The target is bacterial 2-amino-4-hydroxy-6-hydroxymethyldihydropteridine pyrophosphokinase.

Target sequence: MTEVFIAIGSNLSDPLGQARRAVAALARLPGSVLVQASSFYSSRPMGPADQPDYVNAVARLNTRLTPLALLDQLQSIELEQGRVRKDERWGPRTLDLDLLLFGDQIIRHERLIVPHYGMKEREFVLLPLAEIAPALVLPCGTPLAELVARCPHNDLAIIAPGADEQEPL

Starting minibinder sequence: QSIEARFAREFKEMLAKYRELARQGRYEEGFLVFKEFDWKYSRGPFTREEAERIAEEGKKYEAEVKEIKADFREFLRREEEEAARQ

In silico complex, binder last:
């Protein structure tokens, strides 16, 4: 099995509930085992009158799927749970699942670039990833801790605890 | 400035950067310029109304997106062929 990391982003309608359902769907992926999910993060605190605009988390899995087969599964979850219309590149969507890392592989394909090209500069990826894999070193040799130290920290906060092996999702 | 006007301006800026890199044969760097734009406007946060306006504006540029993706696919194919000859 190969260790993989998947970024979860949810928006628009019940973003915390959608993020939780996404973790549950990842746990049911064929040929895969959900090892850990990070806490759920948002840039705005949840309040009685306010909903978070966007919720982020990272999931750690072990998988027997190939990178493109895994991508197909992630896109299926997005379609079933979050994406309003598949053919709108920039359209409204409520769930995004991005493959960040696939073992130590470097993948350059029009459908899939791994390590994910945007991860190195995004607090909403780096903080959840560092929570569950603080000692991670990217395939290029850069320690994750170094990326976190360089990344500006802008009001991103944990809004709900992550699941572990003993807690329901 | 409206979100769709900002999108259109930034798309055209991205496309100009892409085409200069592509003219120099630097297709991977050009593709990453496109992917940074693509990710910015795919991942929000945007309101539902803003995302709908972005999507409608984005339909105007489908041909350019297909061009960028086809160029990168061809670049990767050529790279693979050259590696196979060695």
């Amino acid at each position: 099995m190969t260790e993989v990391f998947i970024a979860i982003g949810s928006n628009l309608s019940d973003p915390l509930g959608q993020a939780r359902r996404a973790v549950a769907a990842l746990a049911r992926l064929p040929g895969s085992v959900l090892v850990q999910a990070s806490s759920f993060y948002s840039s705005r605190p949840m309040g009685p009158a306010d909903q978070p605009d966007y919720v982020n988390a990272v999931a750690r899995l072990n998988t027997r799927l190939t990178p493109l087969a895994l991508l197909d599964q992630l896109q299926s979850i997005e379609l079933e749970q979050g994406r309003v219309r598949k053919d709108e590149r920039w359209g409204p969507r409520t769930l995004d699942l991005d493959l960040l890392l696939f073992g130590d592989q470097i993948i350059r394909h029009e459908r899939l670039i791994v390590p994910h090209y945007g991860m190195k500069e995004r607090e909403f990826v780096l903080l959840p990833l560092a929570e569950i894999a603080p000692a991670l070193v990217l395939p290029c040799g850069t320690p994750l801790a170094e990326l976190v130290a360089r990344c500006p920290h802008n009001d991103l906060a944990i809004i709900a605890p992550g699941a572990d092996e003993q807690e329901p999702l | 400035q409206s979100i769709e006007a900002r999108f259109a301006r930034e798309f055209k800026e991205m496309l100009a950067k892409y085409r200069e890199l592509a003219r120099q044969g630097r297709y991977e760097e050009g593709f990453l310029v496109f992917k940074e734009f693509d990710w910015k406007y795919s991942r929000g946060p945007f309101t539902r109304e803003e995302a709908e306006r972005i999507a409608e504006e984005g339909k105007k540029y489908e041909a350019e997106v297909k061009e960028i993706k086809a160029d990168f696919r061809e670049f990767l194919r050529r790279e693979e062929e050259e590696a196979a000859r060695q």

Every structure and binding outcome described here comes from computation, not experiment.

Trial 1 makes L32F in the binder's second helix, where leucine grazes target I113 and Y117. The mutant comes out behind in the prediction, and the starting design remains the baseline. Phenylalanine rests against both residues, but binder E28, F72 and L76 lose packing with target R108, E110 and H109, respectively. The bulkier ring may gain its local contacts by unsettling that patch.

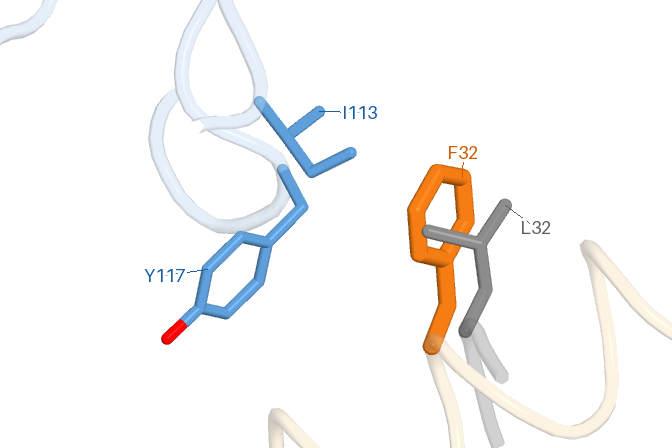
L32F near target I113 and Y117, with the old side chain gray, the new one orange and target residues blue. These views use one predicted model apiece and draw its polar contacts as dashes; a bond that most other predictions lack is treated as absent in the text.

Trial 2 makes K69Y in the third helix, replacing a lysine that lies close to the similarly charged target R89. Predicted binding is improved, and the mutant becomes the baseline. Tyrosine lies against R89 and hydrogen-bonds to it, while binder D38 gains a salt bridge to the same arginine. Exchanging repulsion for a polar aromatic partner probably explains the gain, even though binder K35 now sits near R89.

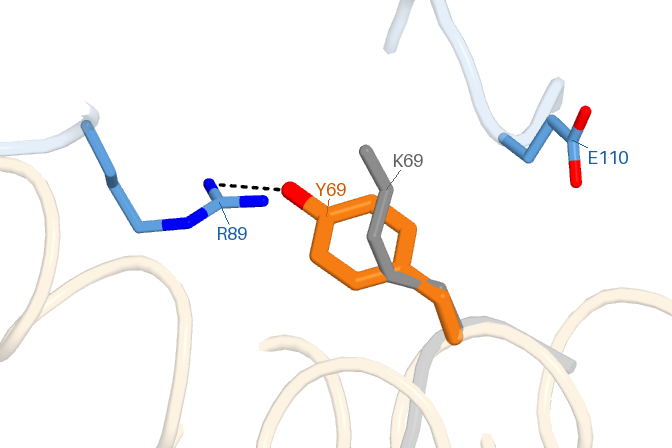
K69Y with target R89 and E110.

Trial 3 combines R73F/E79D in the third helix. Binder R73 forms a salt bridge with target E110, and binder E79 forms one with target R108. The modelled interaction gets much weaker, and the pair is dropped. Phenylalanine still touches E110 but cannot pair with its charge, and the shorter aspartate makes no steady contact. Losing both bridges is the likely cause, though the mutations cannot be weighed separately.

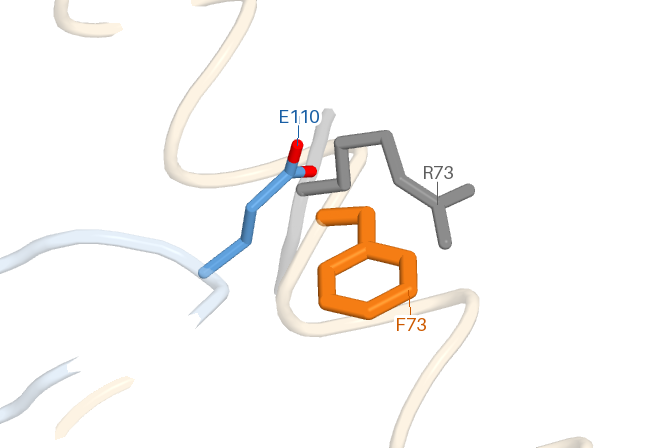
R73F with target E110.

Trial 4 makes E52D, shortening a third-helix glutamate that leans on target P92. Predicted binding is essentially unchanged, so the baseline stands. Aspartate only brushes the proline, suggesting that this contact contributes little.

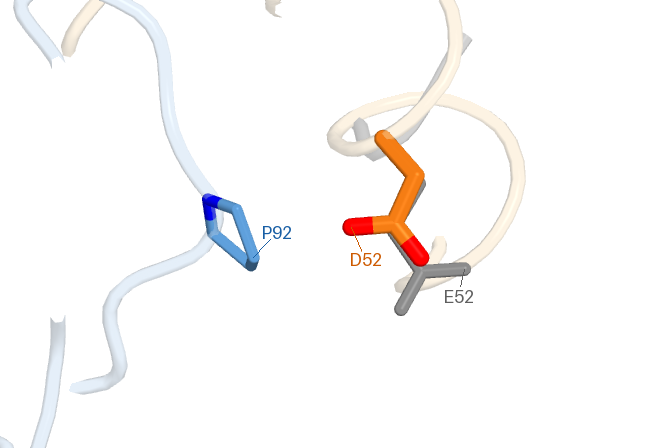
E52D with target P92.

Trial 5 makes K59M, at a third-helix lysine in marginal contact with target E88. The mutant is about level in silico and is not kept. Methionine finds no steady partner, and the lysine's charge appears dispensable in this baseline.

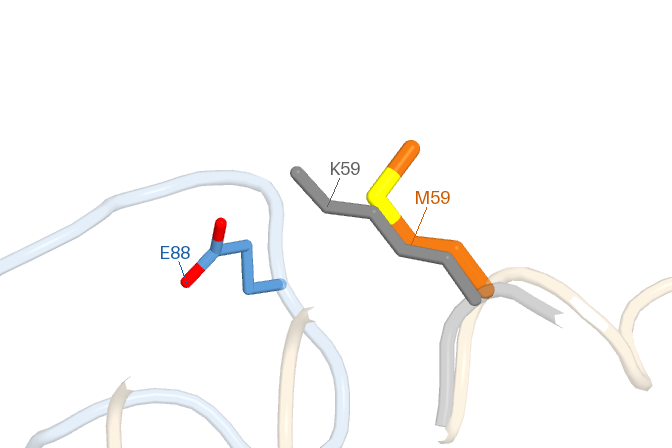
K59M with target E88.

Trial 6 makes S42R in the second helix, where serine only just reaches target R89, W90, R93 and D96. This mutation is predicted to strengthen binding and joins K69Y in the baseline. Arginine extends along R89 and W90. The added packing may outweigh both its proximity to positive target R93 and the loss of the bridge between binder R43 and target D96.

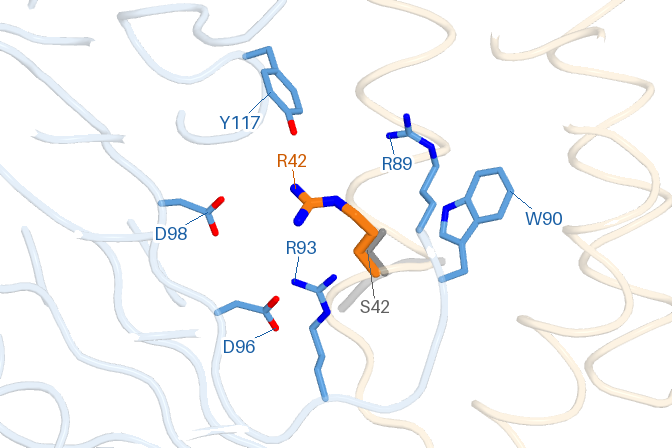
S42R with target R89, W90, R93, D96, D98 and Y117.

Trial 7 combines K35Y/T47S. Binder K35, in the second helix, touches target Y117 and lies near R89, while binder T47, in a loop, skims target L12. The pair underperforms in silico and is discarded. Tyrosine contacts target I113 and Y117, and serine still skims L12. However, binder W39 loses its packing with target Y117, and binder R42 with target W90. The new ring may compete with its neighbors, but neither mutation is tested alone.

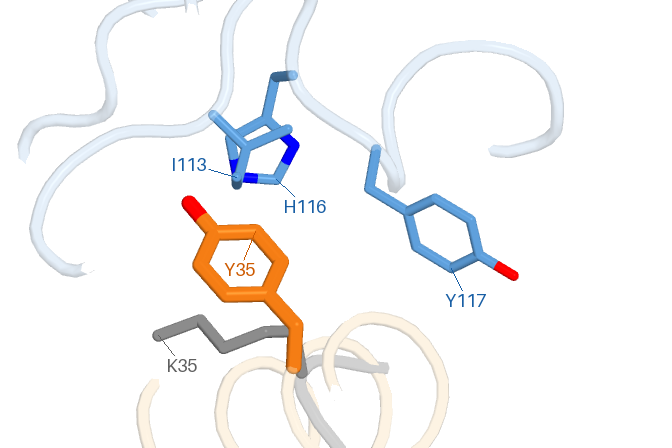
K35Y with target I113, H116 and Y117.

Trial 8 makes L76Q, changing a third-helix leucine that nestles against target R108 and H109. Predicted binding is reduced, so leucine stays. Glutamine hydrogen-bonds to the R108 backbone, but the packing disappears, as does binder E79's bridge to R108. The new bond seems to be poor compensation for a nonpolar fit and a charge pair.

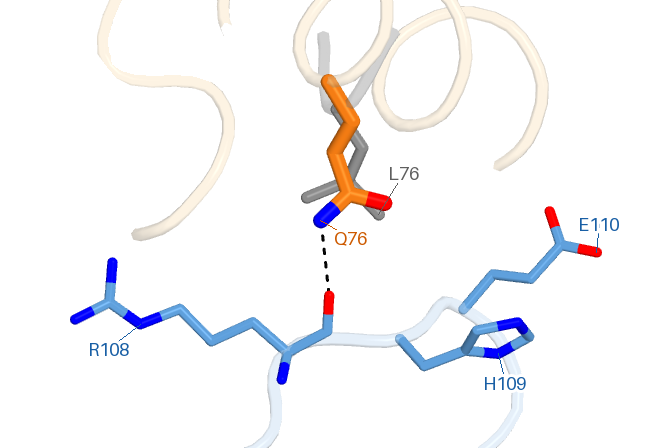
L76Q with target R108, H109 and E110.

Trial 9 makes V65A in the third helix, where valine lightly touches target R89 and W90. The prediction hardly moves, and valine is retained. Alanine sits against R89, and binder R42 gains a bridge to target D96 while binder D38 loses its bridge to R89. These shifts may roughly cancel.

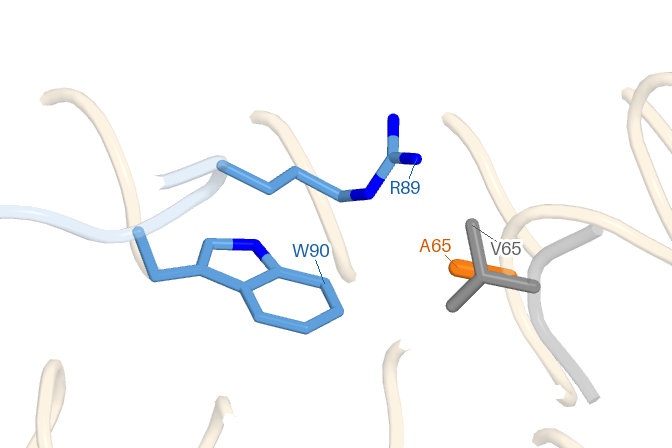
V65A with target R89 and W90.

Trial 10 makes Y41M, at a second-helix tyrosine resting on target W90. The modelled interaction is about as strong as before, and the baseline holds. Methionine also meets W90, so an aromatic ring appears unnecessary here.

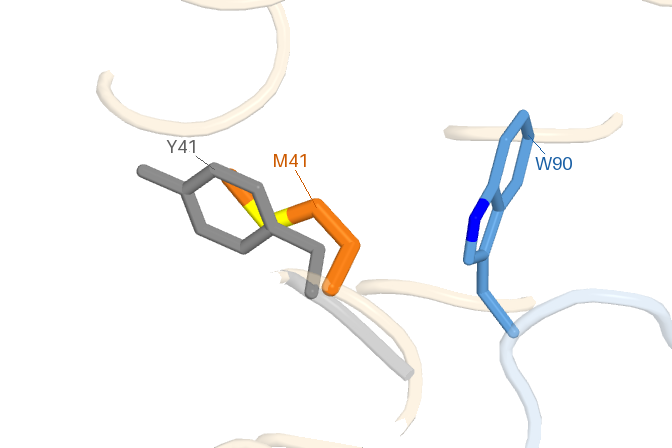
Y41M with target W90.

Trial 11 combines F7Y/Y69Q. Binder F7, in the first helix, contacts target W90, and binder Y69 lies against and hydrogen-bonds to target R89. The double mutant comes out behind in the prediction and is set aside. Y7 has no steady contact, and Q69 merely grazes target E110. Binder F37 also loses target W90, and binder D38 loses its bridge to R89. A looser hold on this target loop is a plausible cause, to which either mutation could contribute.

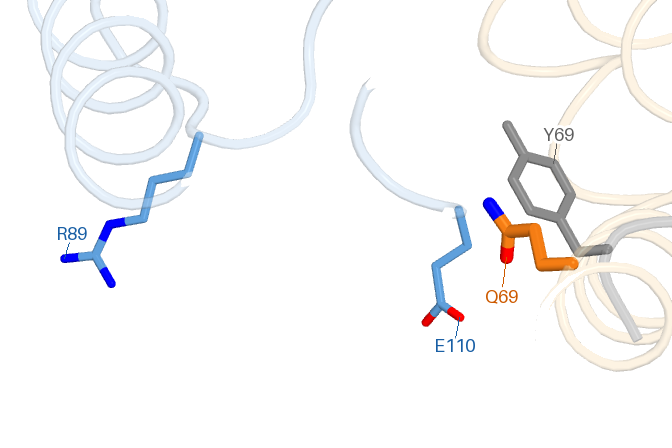
Y69Q with target R89 and E110.

Trial 12 makes F34E in the second helix, where phenylalanine sits at the fringe of target R89 and W90. Predicted binding is about the same, and the mutation is not adopted. Glutamate stays equally peripheral and forms no bridge to R89, which may explain why such different chemistry matters so little.

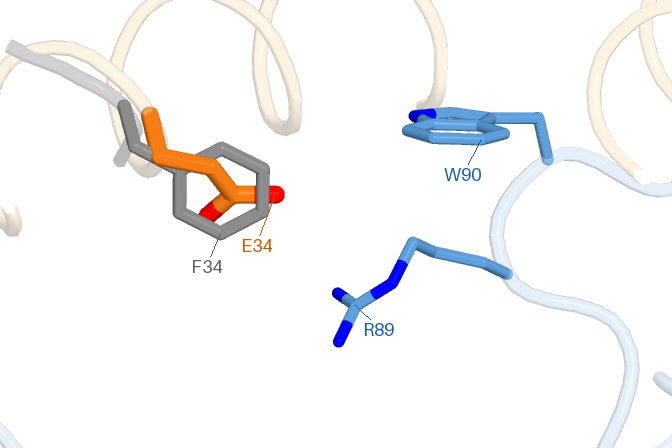
F34E with target R89 and W90.

Trial 13 makes A55L, enlarging a third-helix alanine that brushes target E88, W90 and G91. The mutant roughly ties the baseline in silico and is not carried forward. Leucine fits against all three residues, and the contacts do not explain why this brings no benefit.

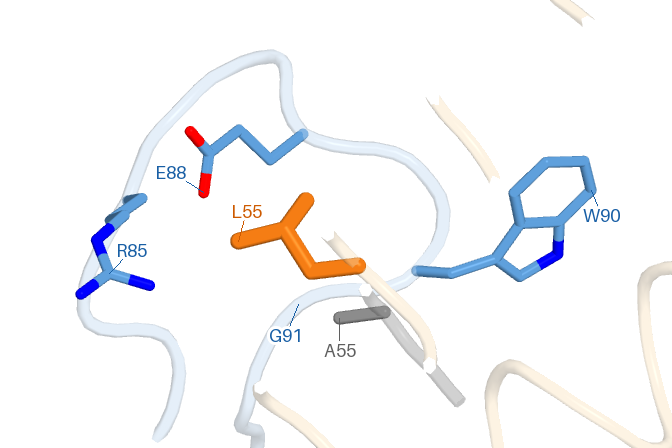
A55L with target R85, E88, W90 and G91.

Trial 14 makes F72I in the third helix, where the ring lies against target E110. Predicted binding shows little change, so phenylalanine remains. Isoleucine scarcely reaches E110, but binder F31 now contacts it, perhaps making up the difference.

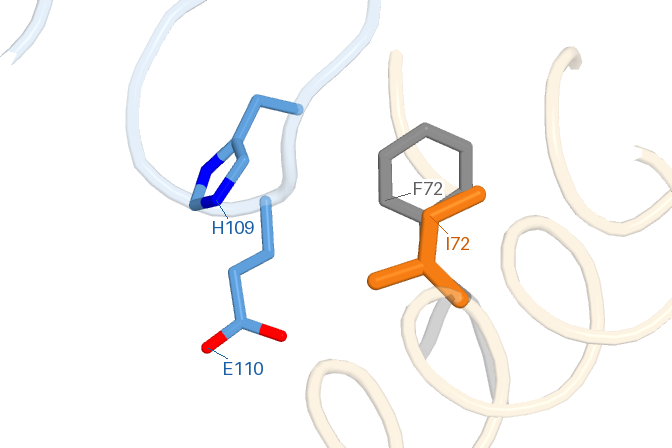
F72I with target H109 and E110.

Trial 15 combines L32I/A55G. In the current baseline, binder L32 rests on target Y117, and binder A55 brushes target E88, W90 and G91. The pair outperforms in silico and becomes the baseline. Isoleucine keeps the Y117 contact, while glycine stays lightly in touch with W90 and G91. Binder R42 trades packing with target W90 for a bridge to target D96, and binder V65 settles against target R89 and W90. Binder E36 loses its bridge to target R122, and binder Y41 loses W90. A small repositioning may be responsible for the gain, which cannot be assigned to either mutation alone.

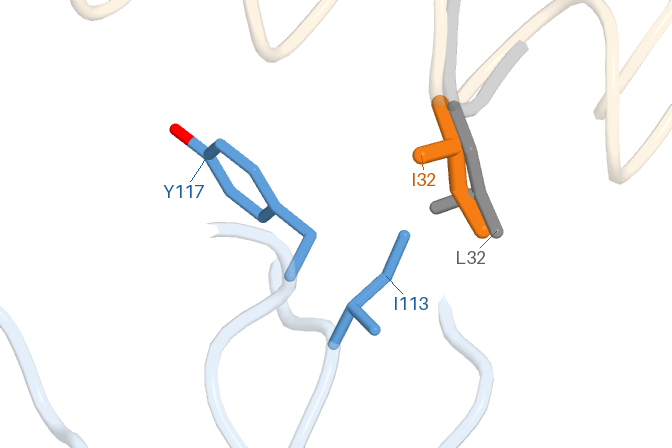
L32I with target I113 and Y117.

The best design carries L32I/S42R/A55G/K69Y. It has a confidently modelled interface and comes out far ahead of the starting design in the prediction.

Final sequence: QSIEARFAREFKEMLAKYRELARQGRYEEGFIVFKEFDWKYRRGPFTREEAERIGEEGKKYEAEVKEIYADFREFLRREEEEAARQ

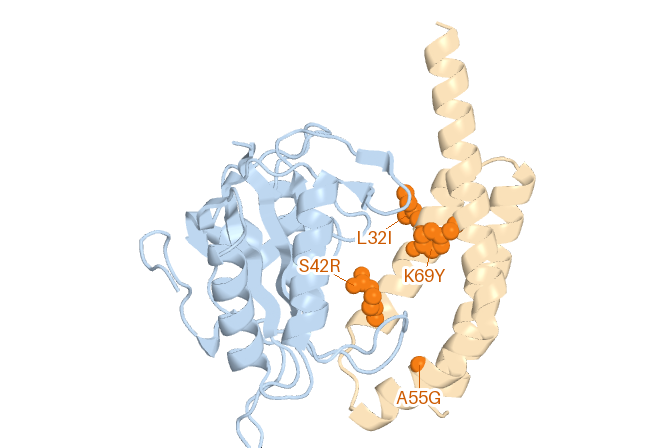
The final complex, with the target pale blue, the binder pale orange and side chains that differ from the start as orange spheres.

The predictions favor a binder that surrounds the target's R89–W90 loop. In the final model, binder F7, F11, F34, F37, I54 and V65 provide nonpolar surfaces for W90, while binder D38 hydrogen-bonds to W90 and pairs with R89. At binder position 69, tyrosine is favored over lysine beside that arginine.

Nearby, arginine is favored over serine at binder position 42, and in the final model it joins binder R43 against the acidic target residues D96 and D98. Binder W39 supplies a large ring for the target surface around H116, Y117 and F124, although neither it nor R43 is varied. Along target R108–E110, the predictions favor a nonpolar leucine at binder position 76 and long, complementary charged side chains at 73 and 79, which are tested only together.

Binder positions 34, 41, 52, 59, 65 and 72 tolerate the substitutions tried. The predictions argue against phenylalanine in place of an aliphatic residue at 32, glutamine at 76, giving up both salt bridges at 73 and 79, and the pairs K35Y/T47S and F7Y/Y69Q. Extra local contact does not by itself improve predicted binding, so each mutation is best judged together with its effects on the rest of the interface.